# Shaping a nanobody interface against MopA

Target, the bacterial molybdenum-pterin-binding protein MopA (possibly a single domain): MKISARNMLKCKVESLTPGAVNEEVVLKLSNGAKITSIITKNSALNLNLKPNDEVFAIIKSSSIMFGLGELKISARNVLKGKIVSIKKGEVNAEVCLDLGDGKIITGIITLNSVKKLDLKVGDGASAIIKSSEVMVGVE

Starting nanobody: QLQLVESGGGLVQAGGSMRLSCAASGFDGEYPSGWHRQAPGKQRELVAKIAGTSKEYDDSVKGRFTISRDNTKNTVYLQMNSLKVEDTAVYYCAALVVEANRLKTYWGQGTQVTVSS

Folding the sequences together gives this model.
Amino acid sequence: MKISARNMLKCKVESLTPGAVNEEVVLKLSNGAKITSIITKNSALNLNLKPNDEVFAIIKSSSIMFGLGELKISARNVLKGKIVSIKKGEVNAEVCLDLGDGKIITGIITLNSVKKLDLKVGDGASAIIKSSEVMVGVE
Amino acid sequence: QLQLVESGGGLVQAGGSMRLSCAASGFDGEYPSGWHRQAPGKQRELVAKIAGTSKEYDDSVKGRFTISRDNTKNTVYLQMNSLKVEDTAVYYCAALVVEANRLKTYWGQGTQVTVSS
């Protein structure tokens, strides 16, 4: 397959904030959740990003961490949801989180992480994603 | 092929008990399951759902019905106690899986439960 290696979430560009060498791009899902991406200035120029552009947030499944309970994490993407699927392989597990309205984000983590966190289908959990691990794509 | 097969329905007197079973085949991993029911002329409604250790019940059946899952048999049960005539319905097993980044519900064929006064 196919699908589980990457997440592609439809978003709109909410804002762009230039930095010294990078741009911070805030993306908004249809359910109101926000995803922050940090991309190079060259990438932002090549994509010609503007507010209200329809784009995809592209996130490798291996870049997703999971957390339980209330988290005090600054400057990170923390997407709250409910675990709706856990498929265990030999060393890794595929964990799917419903962010609301059927919007699914899939992470691939180690079996030890699943055991350590005692992840179960039905649990409330957060997907934690570094802003530098969120890519932006256009059609 | 994914398949859900219900069993255990039938005729029972009011105040009685009955246990429904839902055997699942072809399903991979851990996923939410549940029971719905549809009385004649009414919409299908949620009765109970189970996800991991989390269980949820419709208010009309709380304290009377218990949902459980035997992972070794890949089977979901609905224990129905203190049955009432208004519990008469076709009961459907449901499983919720992620396919192609979408949630999809699979349904069984249904089993009739008739509660006589």
């Amino acid at each position: 397959m196919k699908i589980s290696a990457r997440n592609m979430l439809k978003c709109k560009v909410e804002s762009l904030t230039p930095g010294a060498v990078n741009e911070e791009v805030v993306l908004k899902l249809s359910n109101g959740a926000k995803i922050t991406s940090i991309i190079t200035k060259n990438s932002a120029l090549n994509l010609n990003l503007k507010p209200n552009d329809e784009v995809f947030a592209i996130i490798k499944s291996s870049s997703i961490m999971f957390g339980l309970g209330e988290l005090k994490i600054s400057a990170r993407n923390v997407l709250k949801g409910k675990i709706v699927s856990i498929k265990k392989g030999e060393v890794n597990a595929e964990v799917c989180l419903d962010l609301g309205d059927g919007k699914i984000i899939t992470g691939i983590i180690t079996l030890n992480s699943v055991k350590k966190l005692d992840l179960k289908v039905g649990d409330g959990a957060s997907a934690i994603i570094k802003s530098s691990e969120v890519m932006v794509g256009v059609e | 092929q994914l398949q859900l097969v219900e069993s255990g329905g039938g005729l029972v007197q009011a105040g009685g008990s009955m246990r429904l079973s839902c055997a699942a085949s072809g399903f991979d991993g851990e996923y939410p399951s549940g029971w719905h029911r549809q009385a004649p002329g009414k919409q299908r409604e949620l009765v109970a759902k189970i996800a991991g250790t989390s269980k949820e019940y419709d208010d009309s059946v709380k304290g009377r019905f218990t949902i459980s899952r035997d992972n070794t048999k890949n089977t979901v049960y609905l224990q129905m106690n203190s049955l009432k005539v208004e519990d008469t319905a076709v009961y459907y097993c449901a499983a919720l899986v992620v396919e192609a980044n979408r949630l999809k519900t699979y349904w069984g064929q249904g089993t009739q439960v008739t509660v006589s006064s």

The site consists of target strands and adjoining loops. Val84, Cys96, Ile104 and Val121 offer nonpolar surface, with Lys82, Lys87, Lys103 and Lys120 nearby. The binder's CDR1 loop meets target Ile86 and Val121, CDR2 meets Lys120 and Val121, and CDR3 covers the area around Ile104. Numbering is sequential along each chain, not by an antibody scheme.

All structures and binding effects here are predictions, and experiments might disagree. Each trial mutates the parent, meaning the best design so far.

## 1. L96M/A100W

In CDR3, Leu96 grazes target Val84, and Ala100 has no steady contact. The variant ranks worse than the parent. It cannot be placed reliably on the target, so contacts offer no explanation.

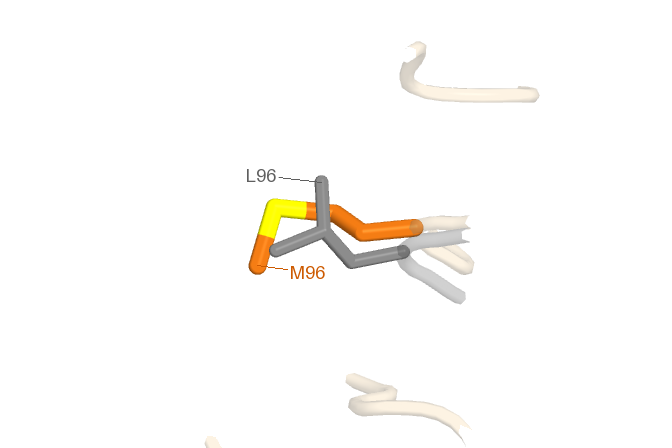
L96M, with no target residue near enough to draw; close-ups show old side chains in gray, new ones in orange and target residues in blue. The close-ups each come from a single predicted structure, whose polar contacts are dashed; some don't hold up in repeat predictions, and the text doesn't count them.

## 2. P32M/N101W

Binder Pro32 rests against target Val121, while Asn101 brushes target Gly102, Ile104 and Thr106. The pair is predicted to destabilize the complex greatly. No dependable pose emerges. Both replacements are larger, so crowding is plausible, but neither can be singled out.

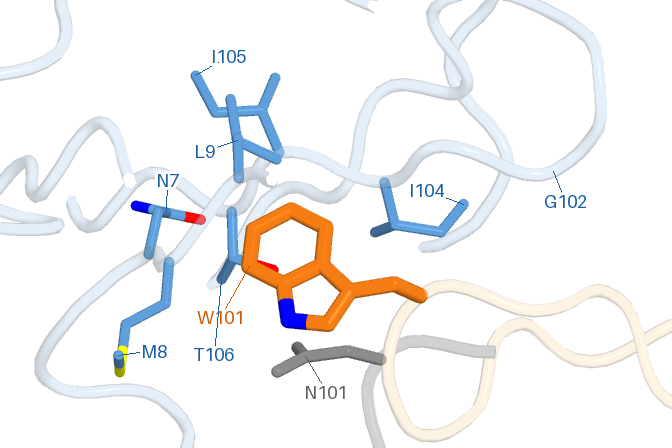
N101W with target Gly102, Ile104 and Thr106.

## 3. Y31M/G52L/A100V/N101L

Binder Gly52 shares a backbone hydrogen bond with target Val121. Binder Tyr31 and Asn101 touch the target only lightly, and Ala100 has no regular partner. By the score, the variant is far inferior, and its placement is uncertain. Leucine might obstruct the close backbone approach at position 52, though the other mutations could also contribute.

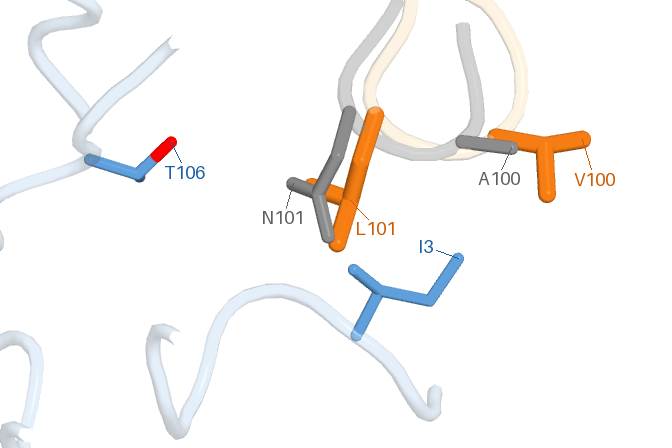
N101L and A100V with target Ile3 and Thr106.

## 4. P32S/L103G

Binder Pro32 contacts target Val121, and Leu103 lies across target Val84, Gly102 and Ile104. This design ranks far worse and has no reliable pose. Glycine removes the leucine side chain and serine is polar, so lost hydrophobic packing is a likely cause.

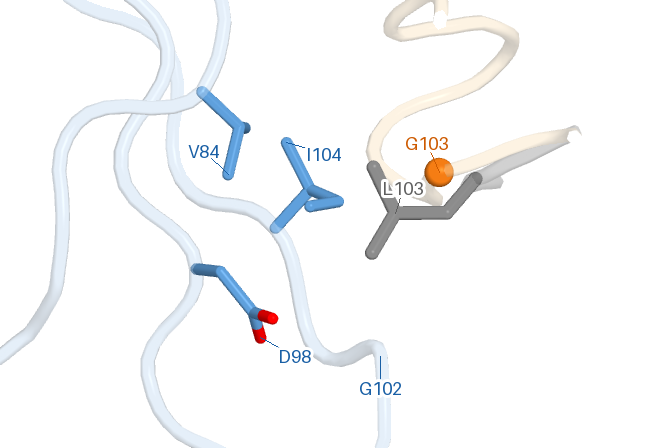
L103G with target Val84, Asp98, Gly102 and Ile104.

## 5. P32I

Only binder Pro32, next to target Val121, changes. A large destabilization is predicted, with no clear binding geometry. Isoleucine is still nonpolar but lacks proline's backbone constraint, which may matter in this particular parent.

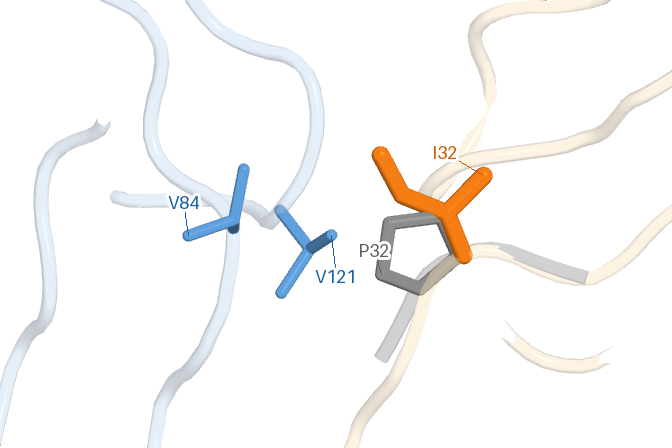
P32I with target Val84 and Val121.

## 6. G29D

Gly29 of CDR1 lightly contacts target Ile86 and Lys87. The mutant is far inferior by the score. Its contacts cannot be assigned, but glycine may permit a tight approach or a backbone turn that a side chain hinders, even one opposite in charge to the nearby lysine.

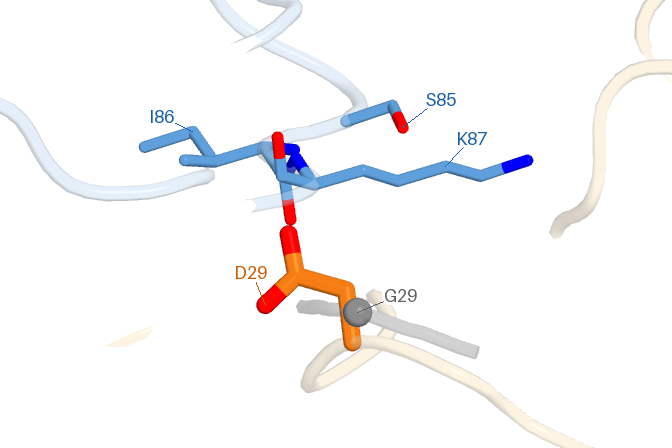
G29D with target Ser85, Ile86 and Lys87.

## 7. D28E/G52W/A100M/N101V

Binder Asp28 skims target Lys87, and Gly52 bonds to the backbone of target Val121. Ala100 and Asn101 of CDR3 make little or no contact. Together the mutations rank far worse, leaving the pose unresolved. Bulk at position 52 is again a suspect, without being isolated.

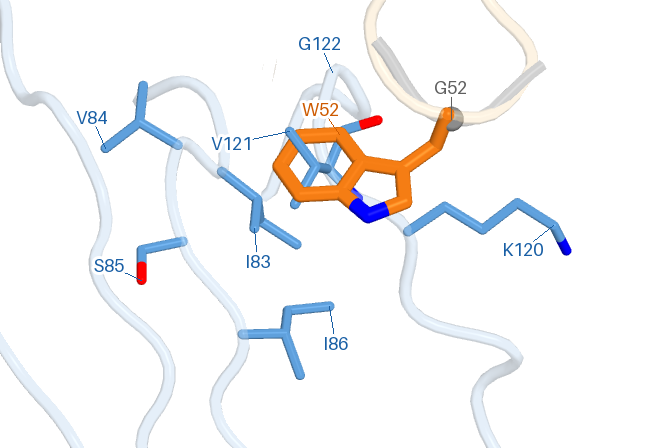
G52W with target Val84, Lys120, Val121 and Gly122.

## 8. N101L

Binder Asn101 sits at the fringe of target Gly102, Ile104 and Thr106. Leucine here is predicted to destabilize the complex. No trustworthy pose results, but the outcome suggests that a nearby nonpolar target residue does not guarantee room for a hydrophobic partner.

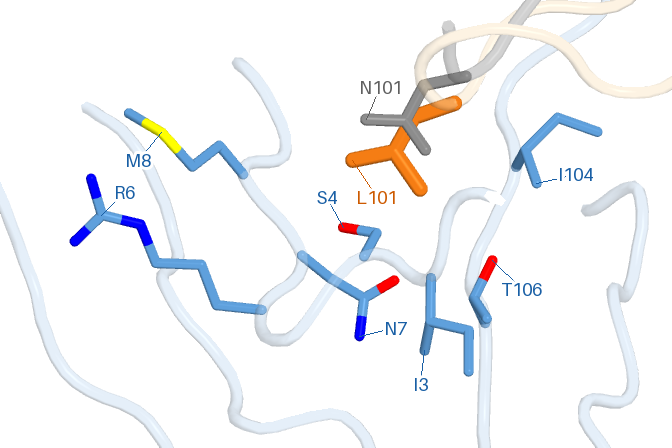
N101L with target Asn7, Met8, Ile104 and Thr106.

## 9. P32Y/N101G

Binder Pro32 leans on target Val121, and Asn101 makes glancing contacts around target Ile104. The variant ranks better and replaces the starting design as parent.

Tyr32 reaches both target Val84 and Val121, while Gly101 just brushes Ile104. Elsewhere in CDR1, Phe27 gains packing against target Lys87, Asp28 a backbone hydrogen bond with Lys88, and Glu30 a hydrogen bond to the Val121 backbone. Broader nonpolar coverage and a more pliable CDR3 may both help.

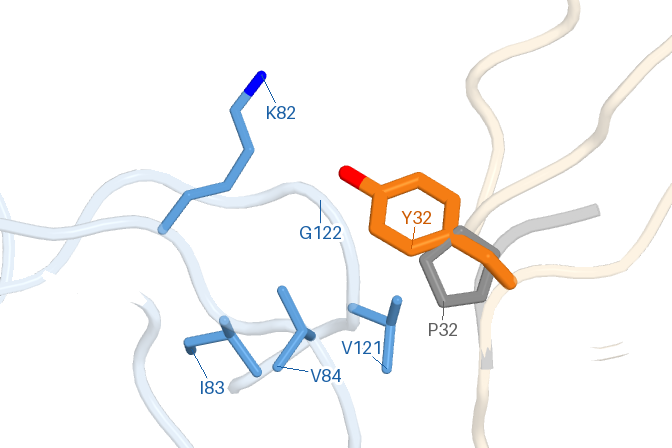
P32Y with target Lys82, Val84 and Val121.

## 10. E30Q/Y32W/V98W/L103V

Binder Glu30 hydrogen-bonds to target Ile86 and Val121, and Tyr32 covers Val84 and Val121. In CDR3, Val98 meets target Cys96 and Ile104, and Leu103 meets Val84 and Ile104. The set is predicted to destabilize the complex severely, and no convincing pose is found. Reshaping so many contacting side chains probably spoils the fit.

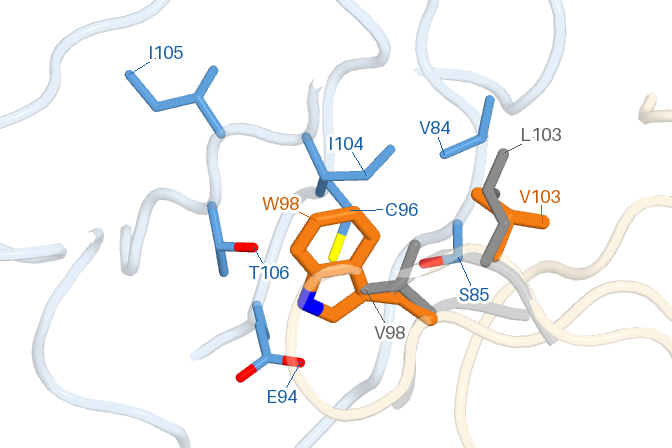
V98W and L103V with target Val84, Cys96 and Ile104.

## 11. E30D/Y32I/T53D/R102W

Binder Glu30 bonds to target Ile86 and Val121, and Tyr32 spans target Val84 and Val121. Binder Thr53 and Arg102 have no steady contacts in this parent. Superior by the score, the variant becomes the new parent.

Asp30 keeps the backbone bond to target Ile86, and Ile32 covers both valines. Asp53 forms a salt bridge with target Lys120, Trp102 lies against target Gly102 and Lys103, and Gly101 gains a backbone bond with target Ile104. These gains appear to outweigh the loss of the Phe27 packing and Asp28 backbone bond, and the approach of binder Lys49 to the like-charged target Lys82. Isoleucine at position 32 fares badly in trial 5, so its effect seems to depend on the surrounding sequence.

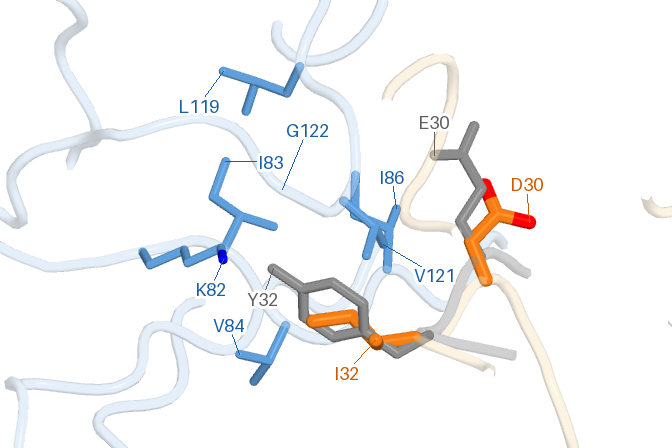
E30D and Y32I with target Val84, Ile86 and Val121.

## 12. A51F

Ala51 of CDR2 sits against target Val121. With phenylalanine, the design ranks far worse and its docking is uncertain. A ring probably cannot fit where a methyl group does, and it may disturb the backbone bond of neighboring Gly52.

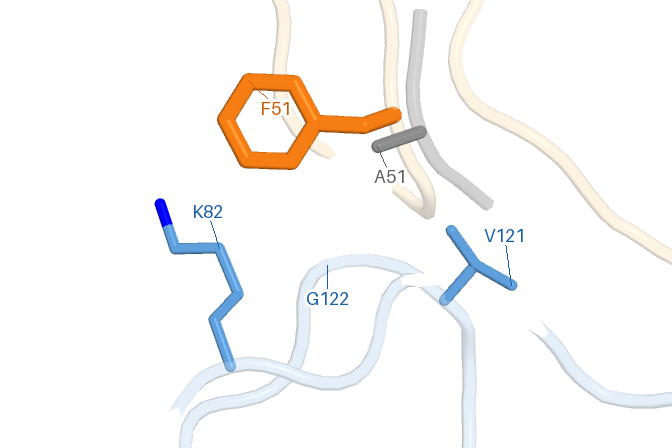
A51F with target Lys82, Val121 and Gly122.

## 13. D28T

Binder Asp28 now packs against target Lys87. Threonine is predicted to stabilize the complex, and the mutation is carried forward. Thr28 only grazes that lysine, so the contacts do not explain the gain.

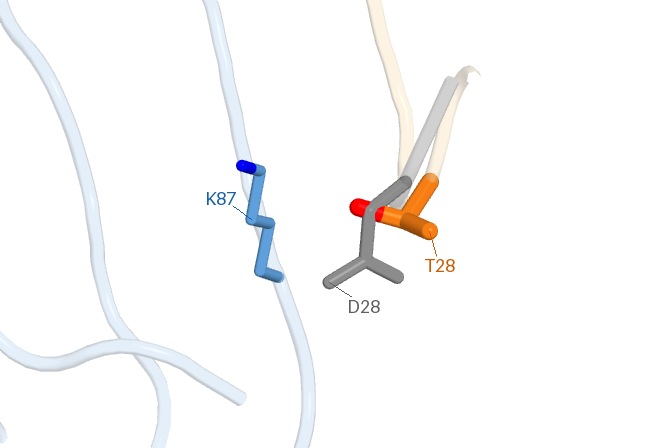
D28T with target Lys87.

## 14. W102R

Binder Trp102 rests on target Gly102 and Lys103. Restoring arginine ranks worse. Arg102 scarcely reaches target Ile104, and binder Gly101 and Leu103 lose their backbone bonds to target Ile104 and Gly102, although Asp53 gains packing on Lys120. The flat tryptophan ring probably helps seat CDR3 so that those bonds can form.

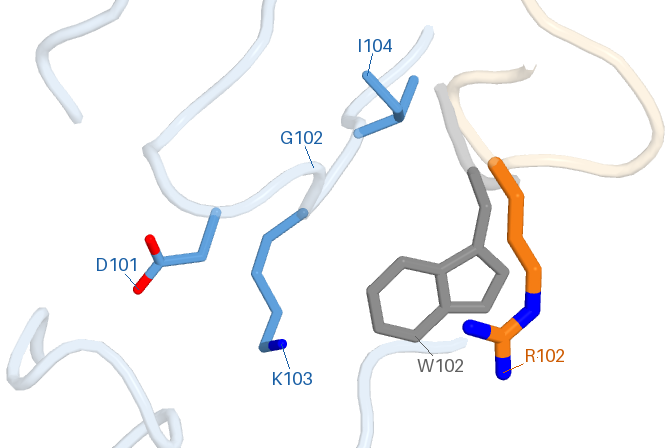
W102R with target Asp101, Gly102, Lys103 and Ile104.

## 15. V98W

Binder Val98 nestles against target Cys96 and Ile104. The mutation is predicted to be strongly destabilizing. No reliable pose is available, but tryptophan is probably too large for this spot, which also fits trial 10.

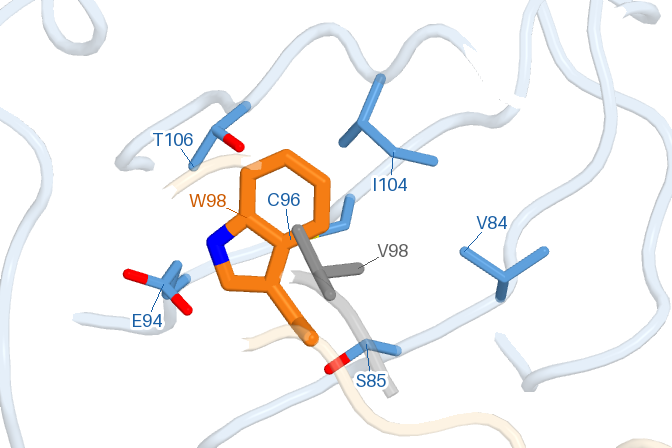
V98W with target Val84, Cys96 and Ile104.

## 16. T28H

Binder Thr28 has only marginal contact with target Lys87. Histidine is inferior by the score. His28 packs against target Lys88 and bonds to its backbone, Asp30 forms a salt bridge with that lysine, and Phe27 meets target Lys87. However, Asp30 loses its packing on target Val121, Gly101 its bond to Ile104, and Trp102 its packing on Gly102. The gains near the lysines seem to cost more valuable contacts elsewhere.

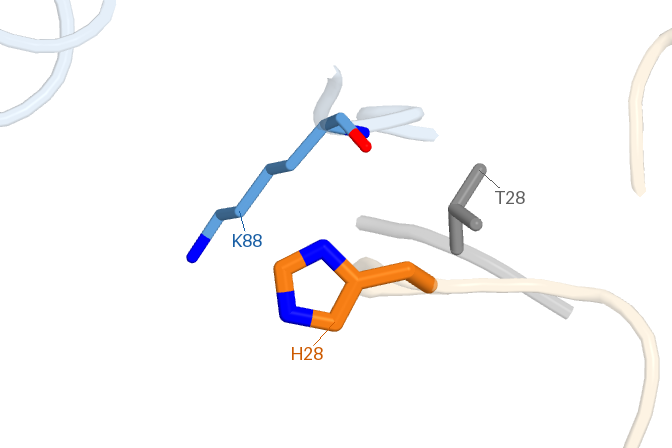
T28H with target Lys88.

## 17. T28D/G29S/D30E/W102R

Binder Thr28 and Gly29 brush target Lys87, Asp30 engages target Ile86 and Val121, and Trp102 covers target Gly102 and Lys103. The combination ranks far worse and yields no credible pose. Trials 13 and 14 already disfavor Asp28 and Arg102, and losing Gly29 may add to the cost.

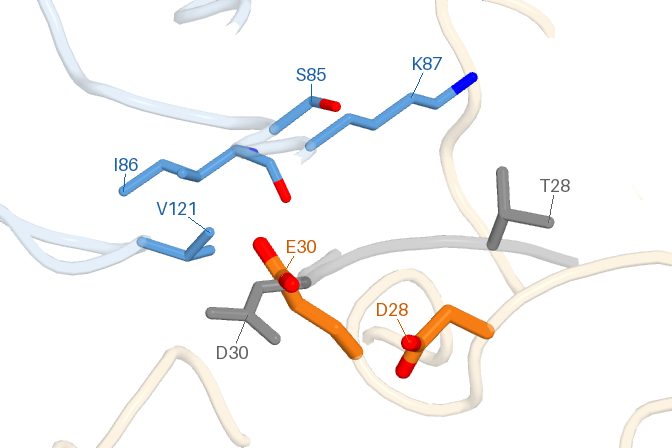
D30E and T28D with target Ile86, Lys87 and Val121.

## The resulting design

The best design overall comes from trial 13: QLQLVESGGGLVQAGGSMRLSCAASGFTGDYISGWHRQAPGKQRELVAKIAGDSKEYDDSVKGRFTISRDNTKNTVYLQMNSLKVEDTAVYYCAALVVEAGWLKTYWGQGTQVTVSS

It carries D28T/E30D/P32I/T53D/N101G/R102W and ranks far better than the start. Its interface is predicted with moderate confidence.

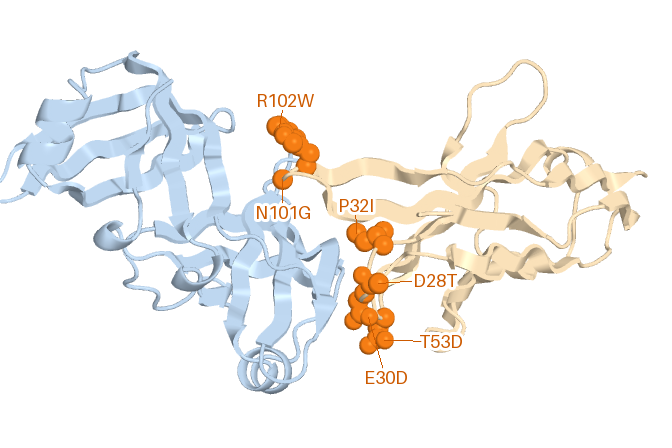
The final complex, with the target pale blue, the binder pale orange and side chains that differ from the start as orange spheres.

## What MopA wants from a binder

The predictions favor backbone hydrogen bonds supported by closely fitted nonpolar side chains. Binder Asp30, Gly52, Gly101 and Leu103 bond to the backbones of target Ile86, Val121, Ile104 and Gly102, respectively. Binder Ile32, Ala51, Val98 and Leu103 supply small or medium aliphatic groups for the target's Val84, Cys96, Ile104 and Val121 surface.

Single mutations support tryptophan over arginine at binder position 102, and threonine over aspartate or histidine at 28. An acidic residue at 53 complements target Lys120, though its effect is never isolated.

The predictions disfavor large rings at binder positions 51 and 98, aspartate in place of Gly29, and leucine at 101. Combined mutations also caution against enlarging Gly52 or trimming Leu103.